Client: What is the target, and where does the binder sit on it?

Consultant: It is bacterial glycine cleavage system protein H, or possibly one domain of it. The site is a face of strands and neighbouring loops, where hydrophobic side chains lie among polar and charged ones. All structures and binding outcomes here come from computation, not measurement.

Client: The target sequence is: MMEKKVVRVLVDATTGPTVSIGQKVKRGQVVGRFPDGSSVTSPVSGIVKACTFDADKHLLCLFIEKESPPGTNSS

The starting design, an 89-residue minibinder, is: SNPYYAVFQLRPGEEDNREIVLEKAEKRLKFFREAELDDEEDKRIKKSQIKALEFMIRALKKGKNLKEVIKEMRESKGGFEGMVNLIPN

Predicted complex (target, then binder):
Amino acid sequence: MMEKKVVRVLVDATTGPTVSIGQKVKRGQVVGRFPDGSSVTSPVSGIVKACTFDADKHLLCLFIEKESPPGTNSS
Amino acid sequence: SNPYYAVFQLRPGEEDNREIVLEKAEKRLKFFREAELDDEEDKRIKKSQIKALEFMIRALKKGKNLKEVIKEMRESKGGFEGMVNLIPN
């Protein structure tokens, strides 16, 4: 549980993300658009930790830190 | 609107407050230093962001404001594209 896996999600920079840094997102939640206008969804549940601009691709990169669900099982 | 506000989580006017900008830059630096990124492009972005944030933090600690830092990064010969291109046209 100490491992913090981060995934990158690309969204169109013109329309921008539909979520903000610090926001909790669920797997499948819309976080932005592709350049063709279709929805981009988060592949994980987690927290948006960073947003960077990729000038070459004209895309924003959302970095989402994956949350692990709490474990409650007893052995 | 100005994309560096979105990227740095700043509100209008906060870009003039070096302490707020420094706090946000240090928080982002810590995130990228600790982030576990497997993809090669993500590792490249991580390295680029760390380099840019370290430069920004050093300049802010010397008394420069964010606009001055961005101008200096633009005048550099590469390595800051992911940061300086936040303020395009």
């Amino acid at each position: 549980m100490m491992e913090k896996k981060v995934v990158r999600v690309l969204v169109d920079a013109t329309t921008g993300p539909t979520v903000s840094i610090g926001q909790k997102v669920k797997r499948g939640q819309v976080v932005g658009r592709f350049p063709d206008g279709s929805s981009v969804t988060s592949p994980v549940s987690g927290i948006v930790k960073a947003c960077t601009f990729d000038a070459d691709k004209h895309l924003l990169c959302l970095f989402i830190e994956k949350e692990s669900p709490p474990g409650t099982n007893s052995s | 609107s100005n994309p560096y506000y979105a990227v740095f989580q700043l509100r209008p006017g906060e870009e003039d407050n070096r302490e707020i900008v420094l706090e946000k830059a240090e928080k982002r630096l810590k995130f990228f230093r600790e982030a576990e990124l497997d993809d090669e492009e993500d590792k490249r972005i991580k390295k680029s962001q760390i380099k840019a944030l370290e430069f920004m933090i050093r300049a802010l600690k010397k008394g420069k404001n964010l606009k001055e830092v961005i101008k200096e990064m633009r005048e550099s010969k590469g390595g800051f594209e992911g940061m300086v291109n936040l303020i395009p046209n």

What does the binder substitution G82A do?

Consultant: Predicted affinity is essentially unchanged. G82, in helix 5, only grazes the target's F53, and alanine finds no lasting contact, so the added methyl seems to offer little. The starting design remains the baseline.

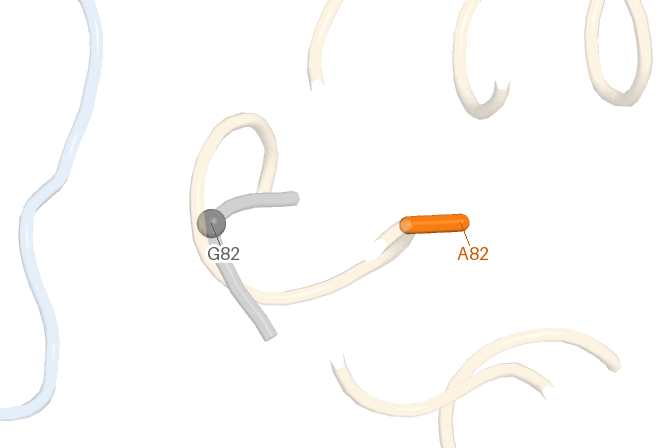
G82A has no target residue near enough to draw; close-ups show old side chains in gray, new ones in orange and target residues in blue. These views use one predicted model apiece and draw its polar contacts as dashes; the discussion ignores those that don't recur across predictions.

Client: What about A35F, D38E, Q49D and N85Y together?

Consultant: The modelled interaction is about as strong as before. In a binder loop, F35 covers the target's V6, K49 and F63, where alanine just brushed V6, while position 38 still has no steady partner. D49 hydrogen-bonds to the target's T52 where glutamine rested against it, and Y85 adds target H58 to its F53 contact. However, the binder's F31 loses V6 and F63, so the new ring may simply displace an existing one. None is kept.

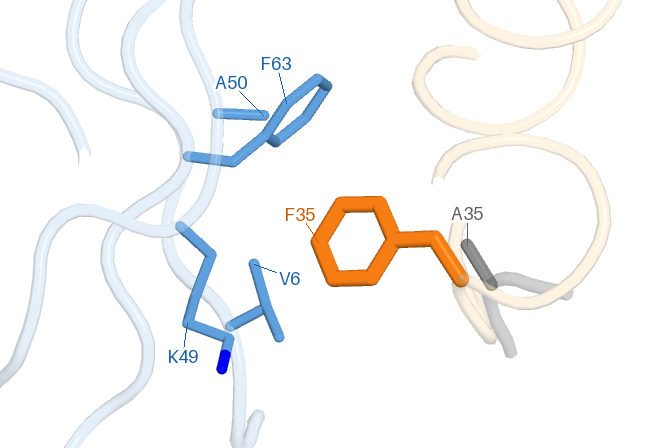
A35F is shown with target V6, K49, A50 and F63.

Client: And F31E?

Consultant: That is a large predicted loss. F31, in helix 2, lies against the target's V6, K49, A50 and F63, and with glutamate the binder cannot be placed reliably. A charge is probably costly on this mostly nonpolar patch, even with a lysine nearby.

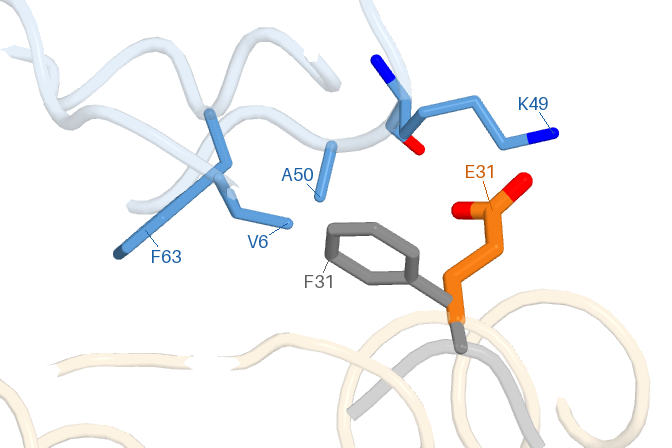
F31E is overlaid on the baseline pose, with target V6, K49, A50 and F63.

Client: How does F32L with L37V fare?

Consultant: The pair is expected to reduce affinity sharply. In the baseline, F32 in helix 2 meets the target's A50, T52 and F63, and the loop residue L37 meets V6 and F63. No dependable binding mode emerges for the candidate. Both substitutions shrink side chains around F63, though this result cannot divide the blame.

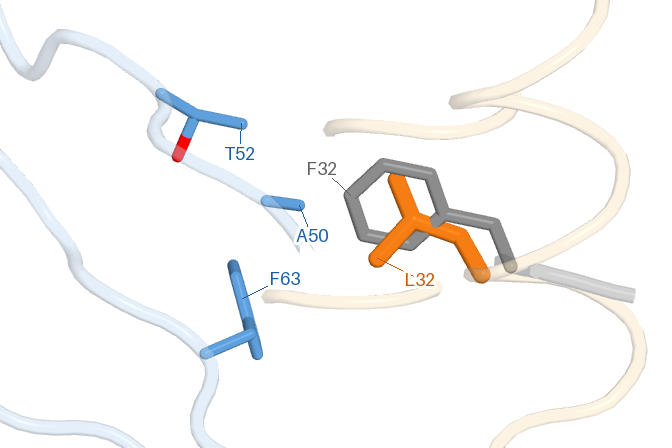
F32L is shown with target A50, T52 and F63.

Client: What happens with D42E?

Consultant: There is no appreciable predicted change. Like the aspartate in helix 3, glutamate lies against the target's R8 and forms a salt bridge with it. The pairing appears to tolerate either length, and the baseline keeps D42.

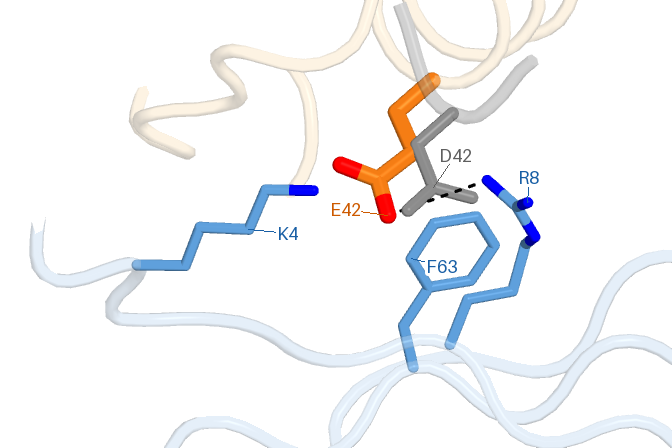
D42E is shown with target K4, R8 and F63.

Client: And D42Q?

Consultant: The modelled interaction gets weaker, and the binder's placement becomes uncertain. Glutamine is about the size of glutamate but is neutral and cannot form the salt bridge to the target's R8. That suggests the negative charge is what matters here.

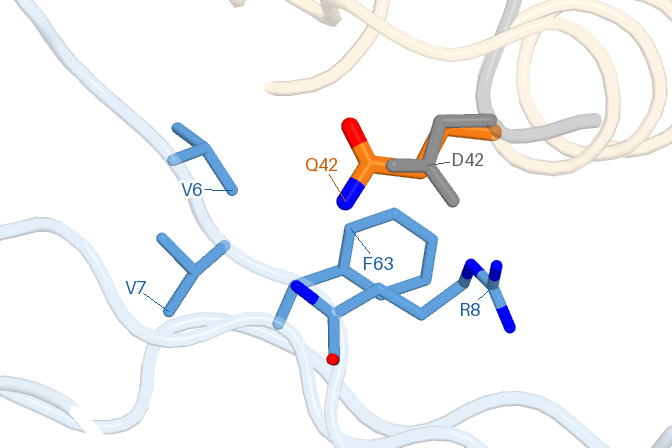
D42Q is shown with target V6, V7, R8 and F63.

Client: What does F32L do alone?

Consultant: It gives a large predicted loss, again without a trustworthy pose, so L37V is not needed to explain the earlier drop. Leucine is hydrophobic, but it probably cannot replace a broad, flat ring across the target's A50, T52 and F63.

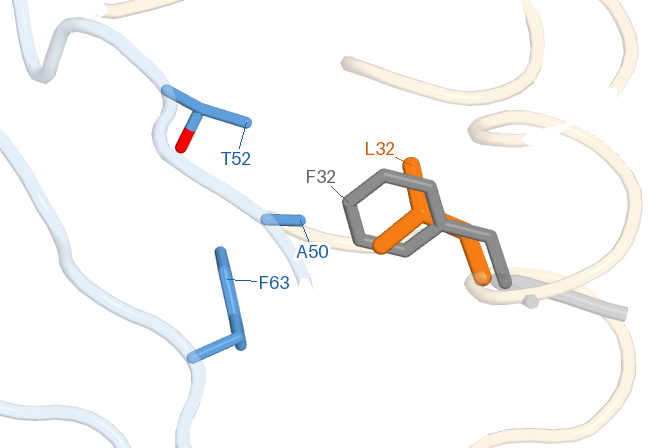
F32L, as a single substitution, is shown with target A50, T52 and F63.

Client: How about R28K with D42W?

Consultant: This candidate is expected to reduce affinity. In helix 2, K28 hydrogen-bonds to the backbone of target C51, which arginine only skimmed. W42 gives up the R8 salt bridge and leans on the target's F63, while the binder's L37 and I45 lose that ring. Losing the charge is a plausible cause, consistent with D42Q, but the two substitutions are not separated.

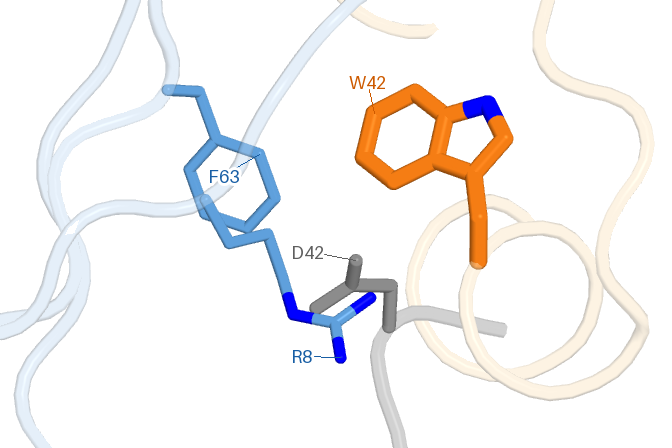
D42W is shown with target R8 and F63.

Client: And F31Y with L86P?

Consultant: Predicted binding holds about level. Y31 keeps the target's K49 and A50 but lets go of V6 and F63. In helix 5, P86 loses leucine's contact with target F53 and only grazes D56, while the binder's P3 picks up F53. Another aromatic ring seems tolerable at 31, at least in this pairing. The baseline stays.

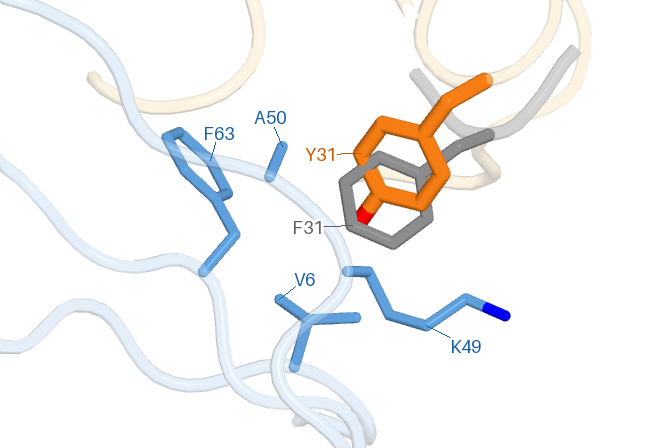
F31Y is shown with target V6, K49, A50 and F63.

Client: What comes of G82D?

Consultant: A predicted gain. Where glycine hardly reached the target's F53, aspartate rests against it and hydrogen-bonds to the backbone of A55. Alanine cannot make that side-chain bond, which may explain the difference. The benefit apparently outweighs having the like charge of target D54 nearby. This candidate becomes the baseline.

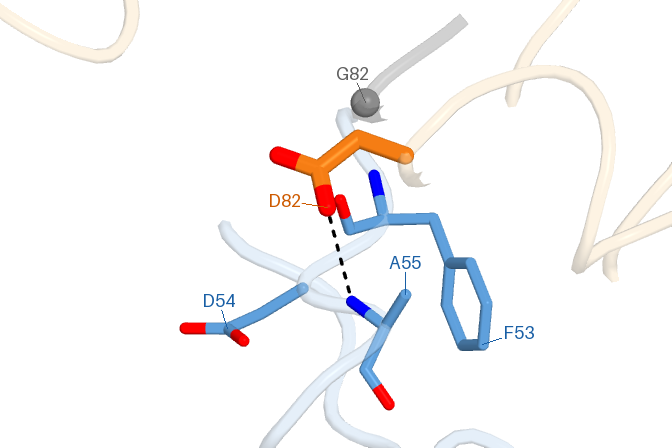
G82D is shown with target F53, D54 and A55.

Client: Then what about D82P?

Consultant: The modelled interaction weakens. Proline loses the bond to the target's A55 and retains only a glancing touch on F53; it may also disturb helix 5. Salt bridges appear from the binder's E41 to target R8 and K57, but they do not compensate. D82 stays.

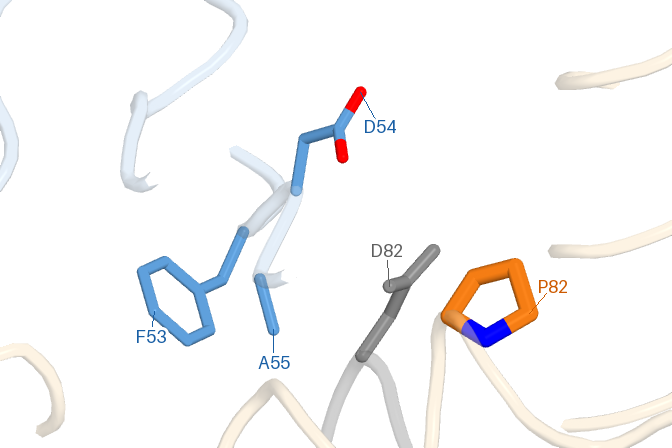
D82P is shown with target F53, D54 and A55.

Client: How do F32M and L86F do together?

Consultant: They bring a predicted loss. M32 keeps the target's F63 but no longer covers A50 or T52, while F86 contacts F53 as leucine does. The thinner coverage at 32 is the likelier cause, given F32L, although F86 could contribute.

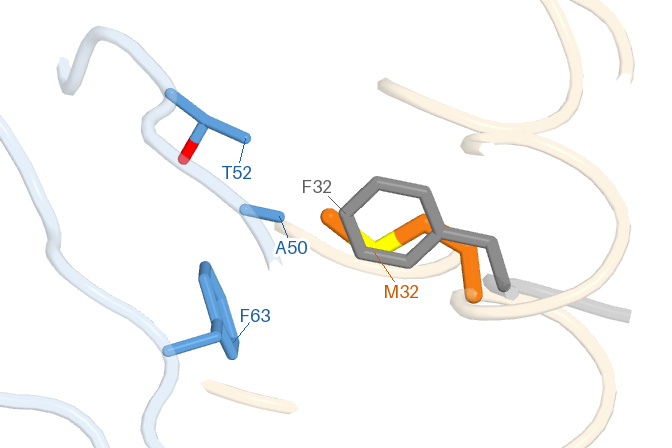
F32M is shown with target A50, T52 and F63.

Client: What about P3Y, R28Q, F32W and L86A?

Consultant: The combination is expected to enhance affinity. In helix 1, Y3 contacts the target's A13 and F53, where proline met A13 and L60. At 28, the hydrogen bond to the target backbone moves from C51 to K49. W32 preserves the contacts with A50, T52 and F63, and A86 still reaches F53 despite its size. A further ring beside F53 may help, but no substitution can be credited individually. All four enter the baseline.

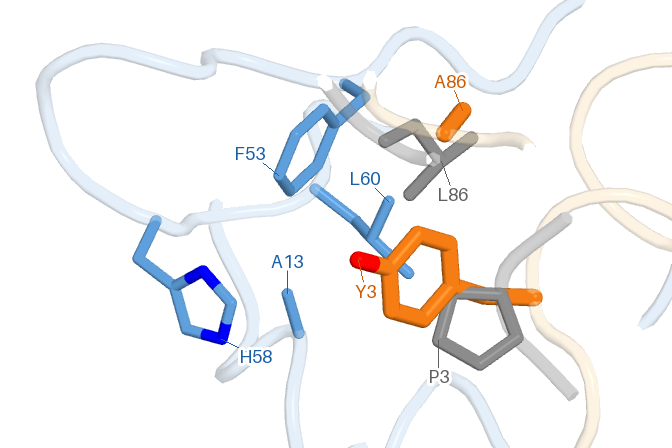
P3Y and L86A are shown with target A13, F53, H58 and L60.

Client: And W32F with L37F?

Consultant: The modelled interaction gets stronger. The restored F32 touches the same target residues as tryptophan. F37 spans the target's V6 and F63, where leucine in this baseline reaches only V6, and the binder's F31 gains F63 too, although Q28 loses its backbone bond. The phenylalanines may fit together better around F63, but either substitution could be responsible. Both are carried forward.

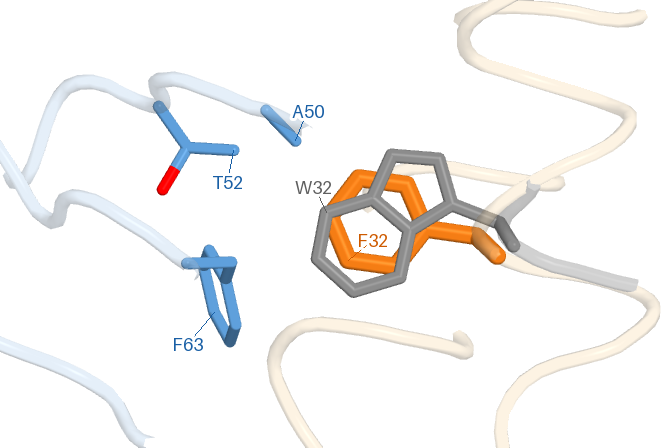
W32F is shown with target A50, T52 and F63.

Client: What do A6R, F31D, E41K and A86S do?

Consultant: Predicted affinity falls steeply, and no credible pose remains. In the baseline, the binder's A6 sits against target P17, F31 against the patch around V6 and F63, E41 against R8, and A86 against F53. An acid at 31 echoes F31E and might be enough to explain it. Arginine could also crowd P17, lysine could repel R8, and serine is more polar beside F53. None is adopted.

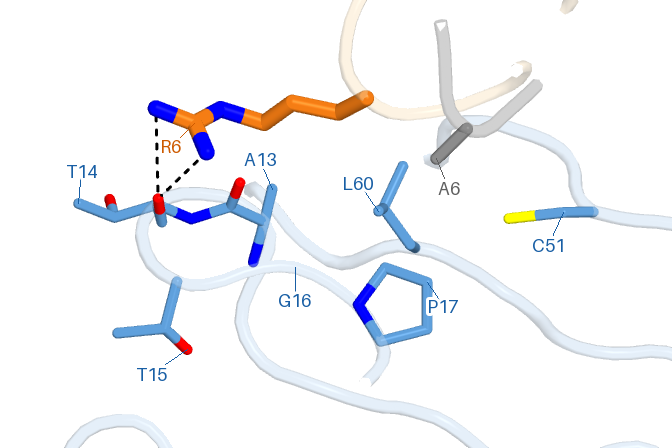
A6R is shown with target A13, T14, T15, G16, P17, C51 and L60.

Client: And Q9N?

Consultant: It yields a predicted gain. The shorter loop residue still touches the target's I21 but loses glutamine's hydrogen bond to that backbone. Elsewhere, the binder's Y3 trades target H58 for L60, and Q28 settles against A50. These contacts do not clearly explain the gain. N9 joins the baseline.

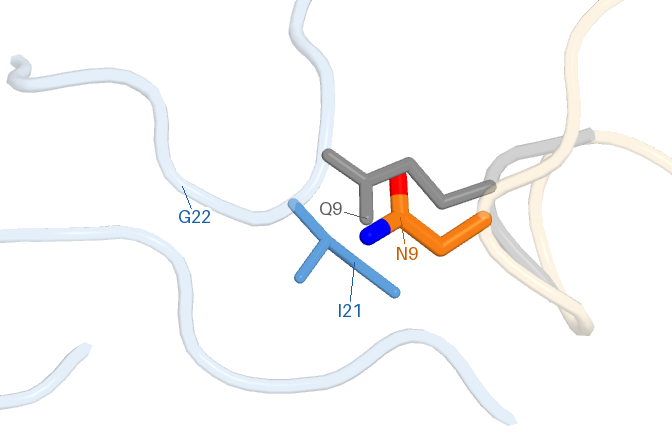
Q9N is shown with target I21 and G22.

Client: Which design comes out best overall?

Consultant: That last candidate, which differs from the start by P3Y, Q9N, R28Q, L37F, G82D and L86A. It shows a large predicted gain over the starting design, and its interface is modelled with confidence.

Its sequence is: SNYYYAVFNLRPGEEDNREIVLEKAEKQLKFFREAEFDDEEDKRIKKSQIKALEFMIRALKKGKNLKEVIKEMRESKGGFEDMVNAIPN

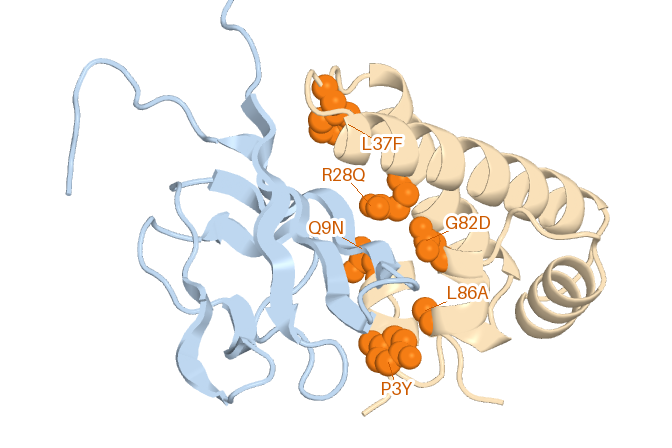
The final complex shows the target in pale blue, the binder in pale orange and side chains that differ from the start as orange spheres.

Client: So what does this target want from a binder?

Consultant: The predictions favor aromatic cover over the target's V6, A50, T52 and F63, supplied by the binder's F31, F32 and F37. Tyrosine at 31 and tryptophan at 32 appear tolerable, though both are seen only alongside other substitutions, as is F37. Binder position 42 is best kept acidic, as aspartate or glutamate, to pair with target R8.

Around the target's F53, they favor aspartate at binder position 82, which also reaches the A55 backbone. The best design has Y3 and a small A86 there too, with less certain individual roles, and asparagine is preferred to glutamine at 9, beside target I21.

They argue against an acid at 31, leucine and probably methionine at 32, loss of the charge at 42, and proline at 82. New contacts alone are a poor guide, since a side chain that reaches the target may displace a neighbour already covering the same spot.